# Editing a minibinder against an alkylhydroperoxidase family enzyme

The target was an Actinomycetes alkylhydroperoxidase family enzyme with a CxxC motif.

Target sequence: MRMPPVEPSVLTGEQRQLDEHVRKMMSGLHMPFTSTDENGALIGPFPVMLRFPGLARPLLEWFTSVTSGGVLPARVREVAILTTGSRYGAAYELYSHSRVAAAVGLPSGVIAGLAAGRRPSELTSEEAVAHDVAARLHSGAPLPEALYRAAVDCFGETGTAELVFLIAQYASVAMVLNAYDVPVPADAG

Starting binder sequence: SPNPEIIVAKMMTANPEADPLDVVVEVAERLIEMGTPESGELESLARRAREALADPGAPPTRPVDLLIELREIARRMREGQRRRAGL

The predicted pose of the binder on its target:
């Protein structure tokens, strides 16, 4: 493992402050997946972030901004996140958000389809727009006018901006996960 | 040597109406035919996918977890190919 978890007992100074911040944030979100190992150390992208807190703090602030108080429906968010995780092959992101997606009511077949890189026919029109925006942005081209307009029609200008920044944020996390080959937990619940 | 990661990606999207677990079985069987050190893991994966298909009411198999596992096995197969080829 390129960046093993850091046991809480050995965290010092800025690392401990960042670790406490992350735990408080995660507790408030009631995440339905394993985010610590058997020693209570944070897993996922957080071991890297703890090692480089000056690089991590802006990323965590961005994460907070797209996860709290927004106007996007929870299912729409998870469709975009799973589409992003699938595009980058980010195993921990797919693991964790498949559980969040299930908790907010996405059917198992839809979750598996998104993870497989598909556009499930069962998506609602708003969910399909979110999928298409994520997929198009990850292809590296500007959104077609019609797709941009569909997003604004579904989510308003505020919700469209939230969607775009959410997709970008999770793409950045996916890259960190892949750079450090972050594993899925062995006892993934 | 065929690239197992490309095989997974292509087969997973080739028939979007197919049950993802059926495709996991098909992909695992296709990768086993390549003669890989990971064949035991692929056989275990295919068996678990078949069990989930046969009894969809039996917890706790999540189809997405089997897809994640398949992608990880294919990645390791590709790394092995590159190592043996000196890349």
């Amino acid at each position: 493992m390129r960046m093993p978890p850091v046991e809480p007992s050995v965290l010092t100074g800025e690392q401990r402050q960042l670790d406490e911040h992350v735990r408080k944030m995660m507790s408030g979100l009631h995440m339905p997946f394993t985010s610590t190992d058997e020693n209570g150390a944070l897993i996922g992208p957080f071991p890297v972030m703890l090692r480089f807190p000056g690089l991590a703090r802006p990323l965590l602030e961005w994460f907070t901004s797209v996860t709290s108080g927004g106007v996007l429906p929870a299912r729409v968010r998870e469709v975009a996140i799973l589409t992003t995780g699938s595009r980058y092959g980010a195993a921990y992101e797919l693991y964790s958000h498949s559980r969040v997606a299930a908790a907010v009511g996405l059917p198992s077949g839809v979750i598996a389809g998104l993870a497989a890189g598909r556009r499930p026919s069962e998506l609602t029109s708003e969910e399909a727009v979110a999928h298409d925006v994520a997929a198009r942005l990850h292809s590296g081209a500007p959104l077609p006018e019609a797709l941009y307009r569909a997003a604004v029609d579904c989510f308003g200008e505020t919700g469209t901006a939230e969607l775009v920044f959410l997709i970008a944020q999770y793409a950045s996390v996916a890259m960190v996960l892949n750079a450090y080959d972050v594993p899925v937990p062995a006892d993934a619940g | 040597s065929p690239n197992p990661e490309i095989i997974v990606a292509k087969m997973m999207t080739a028939n979007p109406e197919a049950d993802p677990l059926d495709v996991v079985v098909e992909v695992a069987e296709r990768l086993i035919e390549m003669g890989t050190p990971e064949s035991g893991e692929l056989e275990s994966l295919a068996r678990r996918a078949r069990e989930a298909l046969a009894d969809p009411g039996a917890p706790p198999t999540r189809p997405v977890d089997l897809l994640i596992e398949l992608r990880e096995i294919a990645r390791r197969m590709r790394e092995g190919q590159r190592r043996r080829a000196g890349l």

All structures and binding effects were computed rather than measured, and may be mistaken.

## Ala18→Trp/Ile68→Arg

With Ala18→Trp/Ile68→Arg, the complex was predicted to be far less stable, and the starting design remained the baseline. Binder Ile68, in helix 4, had rested against target Ala91, Leu94 and Tyr95, while loop residue Ala18 made a backbone hydrogen bond to target Arg118. The variant could not be placed reliably. Burying a charge in a hydrophobic patch was a plausible cause, although the bulky tryptophan may have contributed.

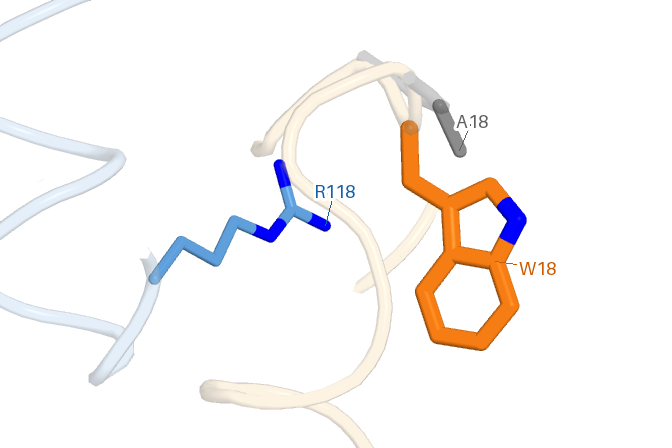
Ala18→Trp overlaid on the earlier pose near target Arg118, with the old side chain gray, the new one orange and the target blue. Only one of the repeated predictions is pictured each time, with dashes for its possible hydrogen bonds; the text follows the consensus of the predictions, so the two can differ.

## Met12→Val/Arg75→Lys

In the models, Met12→Val/Arg75→Lys appeared to compromise binding and was dropped. Val12 kept the contacts with target Ala116 and Arg118, and Lys75 kept the salt bridge to target Asp181, but binder Thr13 left target Gly117. Either shorter side chain might have fitted less well.

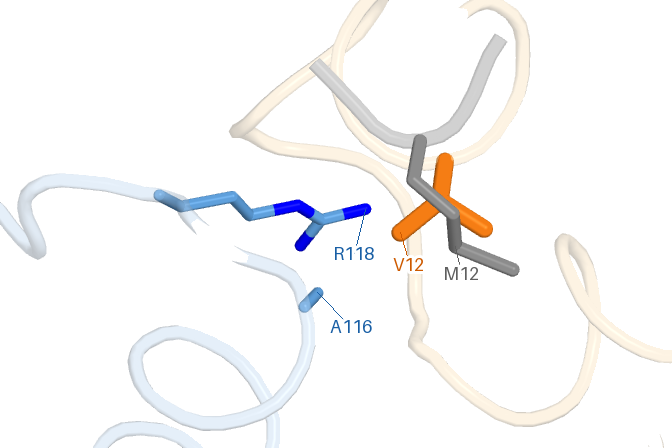
Met12→Val beside target Ala116 and Arg118.

## Asp19→Ser

Asp19→Ser seemed inconsequential for predicted binding and was not kept. The loop aspartate had no persistent target contact and serine only grazed target Arg118, suggesting that little depended on this side chain.

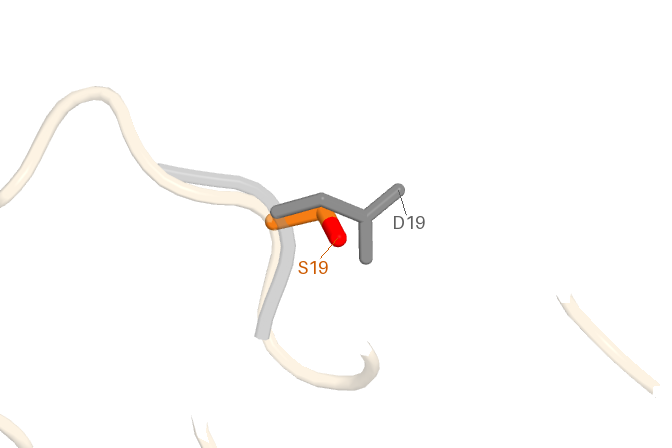
Asp19→Ser, with no target residue close enough to draw.

## Ala18→Gly

Ala18→Gly essentially left computed binding as it was, and the baseline stood. The hydrogen bond to target Arg118 survived, as expected of a backbone interaction that needs no methyl group.

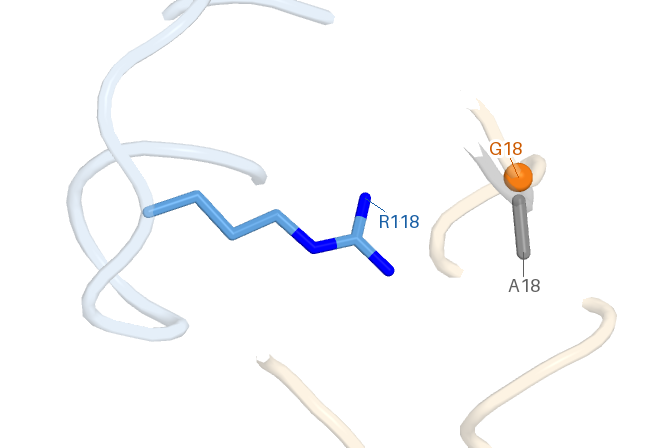
Ala18→Gly beside target Arg118.

## Asp65→Asn/Leu67→Lys

A binder carrying Asp65→Asn/Leu67→Lys was expected to form a much less stable complex and was rejected. In helix 4, Asp65 had formed a salt bridge with target Arg99, and Leu67 had covered target Ala112 and Ala116. No dependable binding arrangement emerged afterward. Removing the acid, setting a charge against nonpolar alanines, or both could have been responsible.

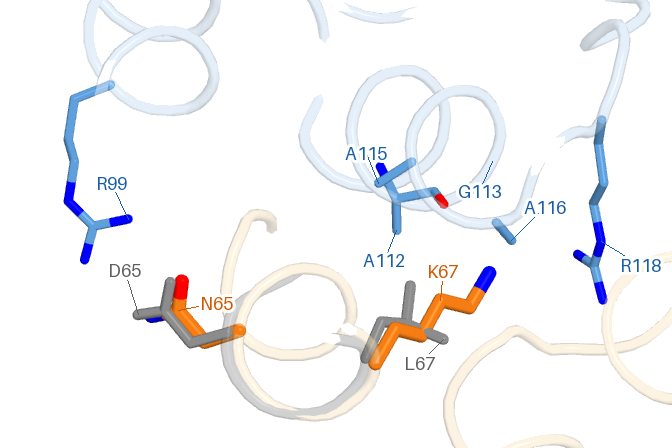
Asp65→Asn/Leu67→Lys overlaid on the earlier pose near target Arg99, Ala112 and Ala116.

## Asp65→Tyr

By the calculations, Asp65→Tyr appeared to boost binding, and it entered the baseline. Tyrosine traded the salt bridge to target Arg99 for a hydrogen bond and lay against target Tyr95, Ala188 and Gly189. Binder Pro60 and Thr61 gained contacts, while binder Arg62 withdrew from the similarly charged target Arg99. Broader packing and reduced repulsion probably outweighed the lost ion pair.

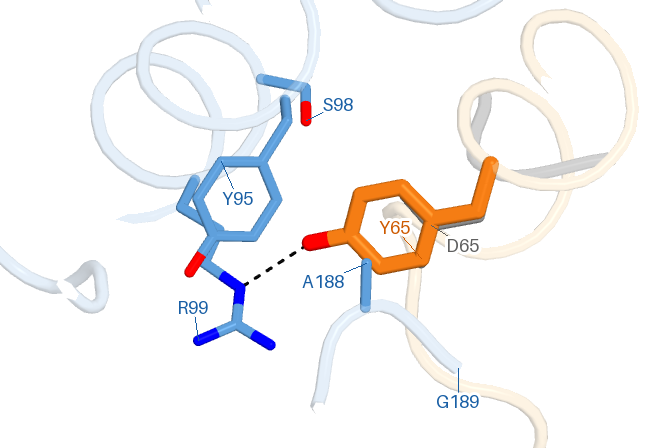
Asp65→Tyr among target Tyr95, Arg99, Ala188 and Gly189.

## Val23→His

Placed in the baseline, Val23→His seemed unfavorable to modelled binding and was discarded. Valine in helix 2 had only brushed target Arg118, whereas histidine hydrogen-bonded to it. The contacts did not explain the decline, though a new hydrogen bond need not repay the cost of stripping water from polar groups.

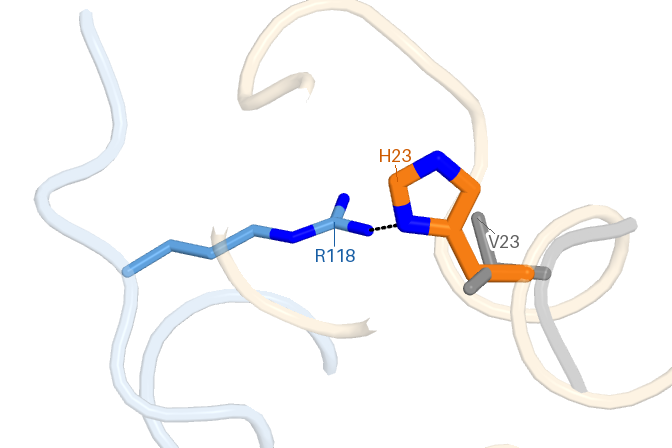
Val23→His beside target Arg118.

## Met12→Trp/Thr13→Tyr

What Met12→Trp/Thr13→Tyr did was sharply reduce predicted binding, so neither edit was kept. Both helix 1 positions retained their contacts along target Ala116, Gly117 and Arg118, and Trp12 added a hydrogen bond to the Ala116 backbone. However, binder Ile68 lost target Leu94. The larger rings may have disturbed the seating of helix 4.

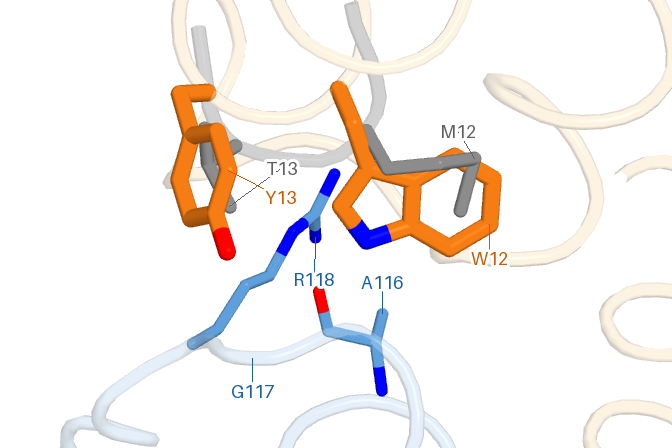
Met12→Trp/Thr13→Tyr against target Ala116, Gly117 and Arg118.

## Tyr65→Asp/Gly80→Ala

With Tyr65→Asp/Gly80→Ala, the complex was computed to be less stable, and the baseline kept Tyr65. Aspartate restored the salt bridge to target Arg99, but the ring's packing vanished and binder Arg62 again approached that arginine. Binder position 80 made no lasting target contact in either form, so position 65 was the likelier cause.

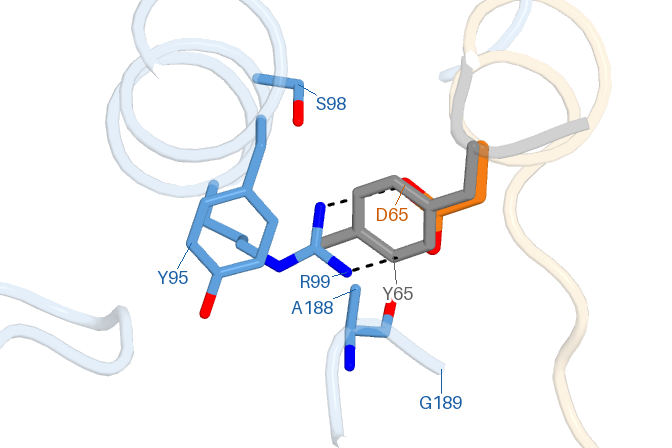
Tyr65→Asp among target Tyr95, Arg99, Ala188 and Gly189.

## Pro20→Val/Tyr65→Asp

In the predictions, Pro20→Val/Tyr65→Asp appeared to strengthen binding, and this variant became the baseline. Val20 touched target Ala112, as proline had, while Asp65 paired with target Arg99 and kept contact with Ala188. Because aspartate had previously fared worse than tyrosine, valine was the likelier source of the gain, though it was never tested alone. Its contacts offered no explanation; it may have suited the start of helix 2 better.

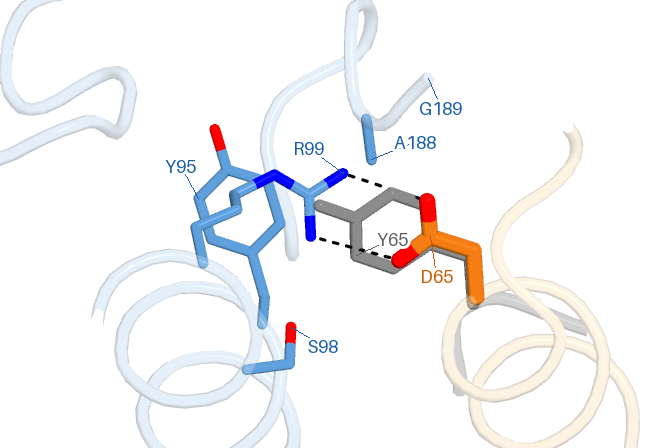
Tyr65→Asp near target Tyr95, Ser98, Arg99 and Ala188.

## Arg82→Leu

Arg82→Leu seemed to make no difference to computed binding and was not adopted. Neither side chain engaged the target steadily from this position late in helix 4, which probably made the charge dispensable.

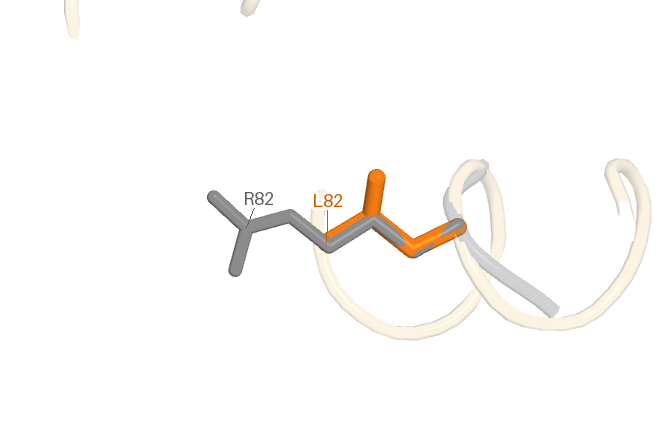
Arg82→Leu, with no target residue near enough to show.

## Ala18→Arg/Val20→Pro

The effect of Ala18→Arg/Val20→Pro was to reduce modelled binding greatly, and the baseline stood. The backbone bond to target Arg118 and the contact with target Ala112 both persisted, while binder Leu67 exchanged target Ala115 for Ala112. Proline may have undone the earlier gain, and a positive charge near target Arg118 may have added a penalty.

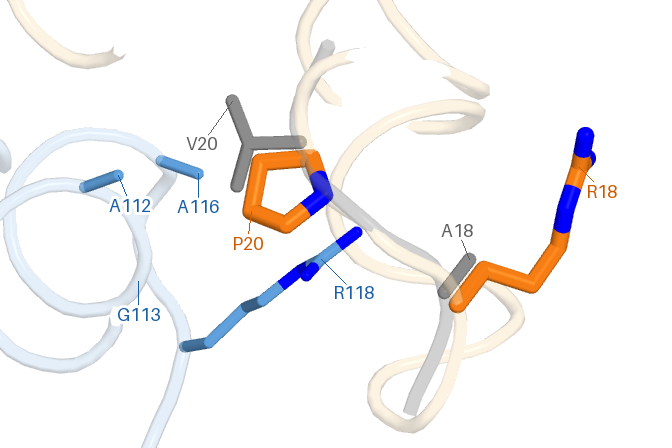
Ala18→Arg/Val20→Pro near target Ala112, Ala116 and Arg118.

## Val64→Tyr/Glu72→Phe

Given Val64→Tyr/Glu72→Phe, the complex was predicted to be about as stable as before, so neither edit was carried forward. Tyr64 kept valine's contacts with target Ser98 and Ile111 and added Ser108 and Ala112. Phe72 removed an acid near target Asp181 and met target Pro183. These apparent gains brought no net benefit, perhaps because of offsetting changes such as binder Thr13 leaving target Gly117.

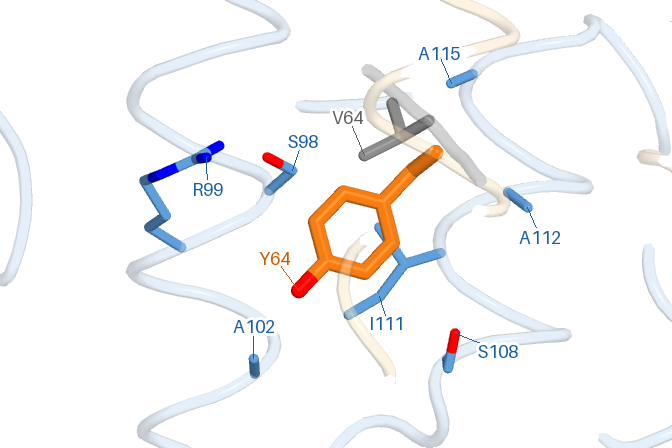
Val64→Tyr among target Ser98, Ser108, Ile111 and Ala112.

## Pro63→Ala

According to the models, Pro63→Ala appeared to improve binding, and it joined the baseline. Proline had skimmed target Ser108 and Ala112, and alanine skimmed only the latter, so the benefit was probably indirect. Binder Pro60 reached target Ala102, binder Thr61 settled against target Ser98 and Arg99, and binder Arg62 moved away from Arg99. Alanine may have let the start of helix 4 adjust, much as it had with Tyr65.

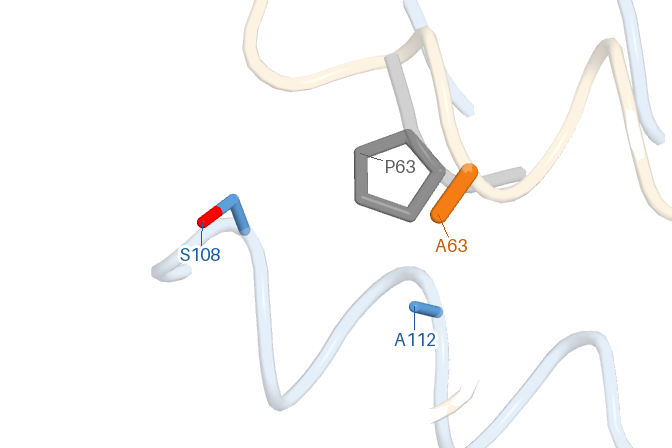
Pro63→Ala beside target Ser108 and Ala112.

## Ile68→Phe/Arg75→His

Introduced into the baseline, Ile68→Phe/Arg75→His seemed highly unfavorable to predicted binding and was rejected. Phe68 held target Ala91 and Leu94 but lost Tyr95 and Val184, suggesting that a flat ring fitted less well than a branched chain. His75, shorter than arginine and usually neutral, lost the salt bridge to target Asp181. Either loss could have dominated.

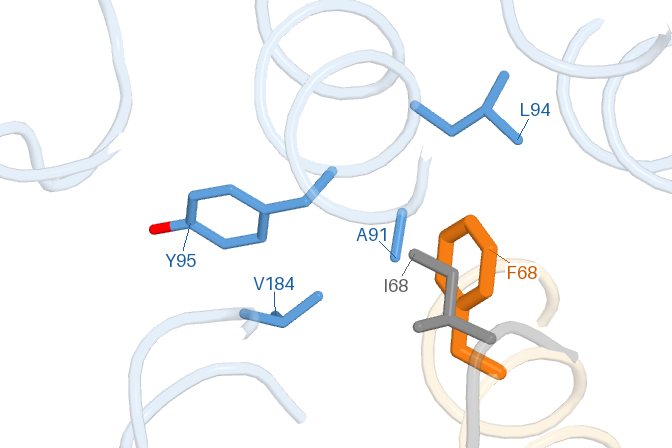
Ile68→Phe among target Ala91, Leu94, Tyr95 and Val184.

## Glu17→Arg

Glu17→Arg basically left expected binding unchanged and was not retained. The loop glutamate had scarcely reached target Ser121, and arginine found no regular partner, consistent with a peripheral site that tolerated either charge.

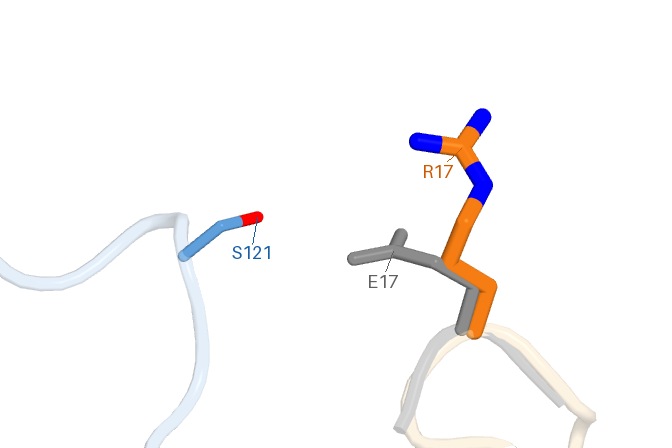
Glu17→Arg near target Ser121.

## Pro60→Tyr/Asp65→His

Once the binder acquired Pro60→Tyr/Asp65→His, the modelled complex was less stable, and the baseline stood. Tyr60 extended proline's contacts to target Ser98, Arg99 and Ile111, but binder Thr61 lost Ser98 and binder Val64 lost Ile111. His65 stayed against target Ala188 and Gly189 without the salt bridge to Arg99. Displaced neighbors, the missing charge, or both may have mattered.

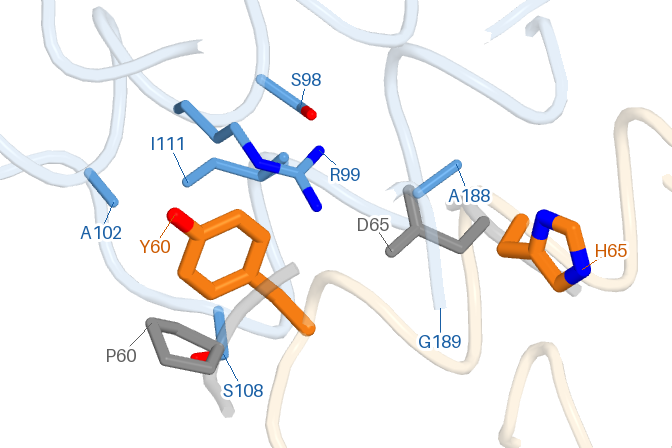
Pro60→Tyr/Asp65→His near target Ser98, Arg99, Ile111 and Ala188.

## The final design and the target's preferences

The best design overall carried Pro20→Val/Pro63→Ala and was predicted to bind far better than the start.

Final sequence: SPNPEIIVAKMMTANPEADVLDVVVEVAERLIEMGTPESGELESLARRAREALADPGAPPTRAVDLLIELREIARRMREGQRRRAGL

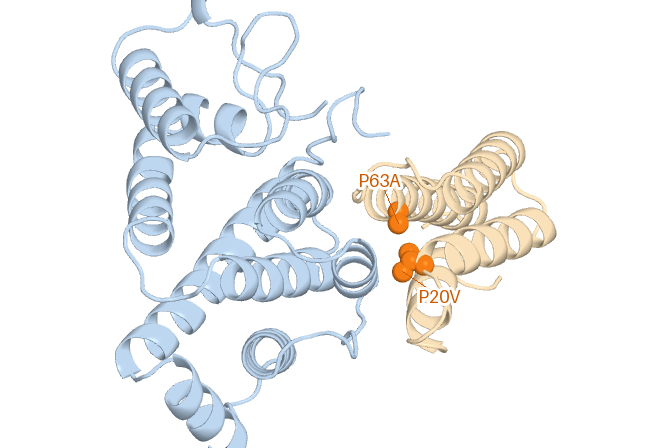
The final complex, with the target pale blue, the binder pale orange and side chains differing from the start as orange spheres.

The predictions favored an aliphatic core on binder helix 4: Ile68 against target Ala91, Leu94, Tyr95 and Val184, with binder Val64 and Leu67 covering target Ile111, Ala115 and Ala116. Around it, binder Asp65 and Arg75 paired with target Arg99 and Asp181, and binder Arg71 hydrogen-bonded to the backbone of target Ala115. Tyrosine outperformed aspartate at binder position 65 in the starting design but was never combined with Val20 or Ala63.

Elsewhere on the binder, the models favored valine at 20 and alanine at 63 over proline, with Arg62 held away from target Arg99. Binder Met12 and Ala18 secured target Arg118 through backbone hydrogen bonds, for which glycine also sufficed at 18.

The features to avoid, mostly inferred from paired edits, were positive charge at binder positions 67 and 68, bulky replacements at 12, 13, 18 and 68, and histidine at 23, 65 or 75. Extra contacts alone did not ensure better predicted binding.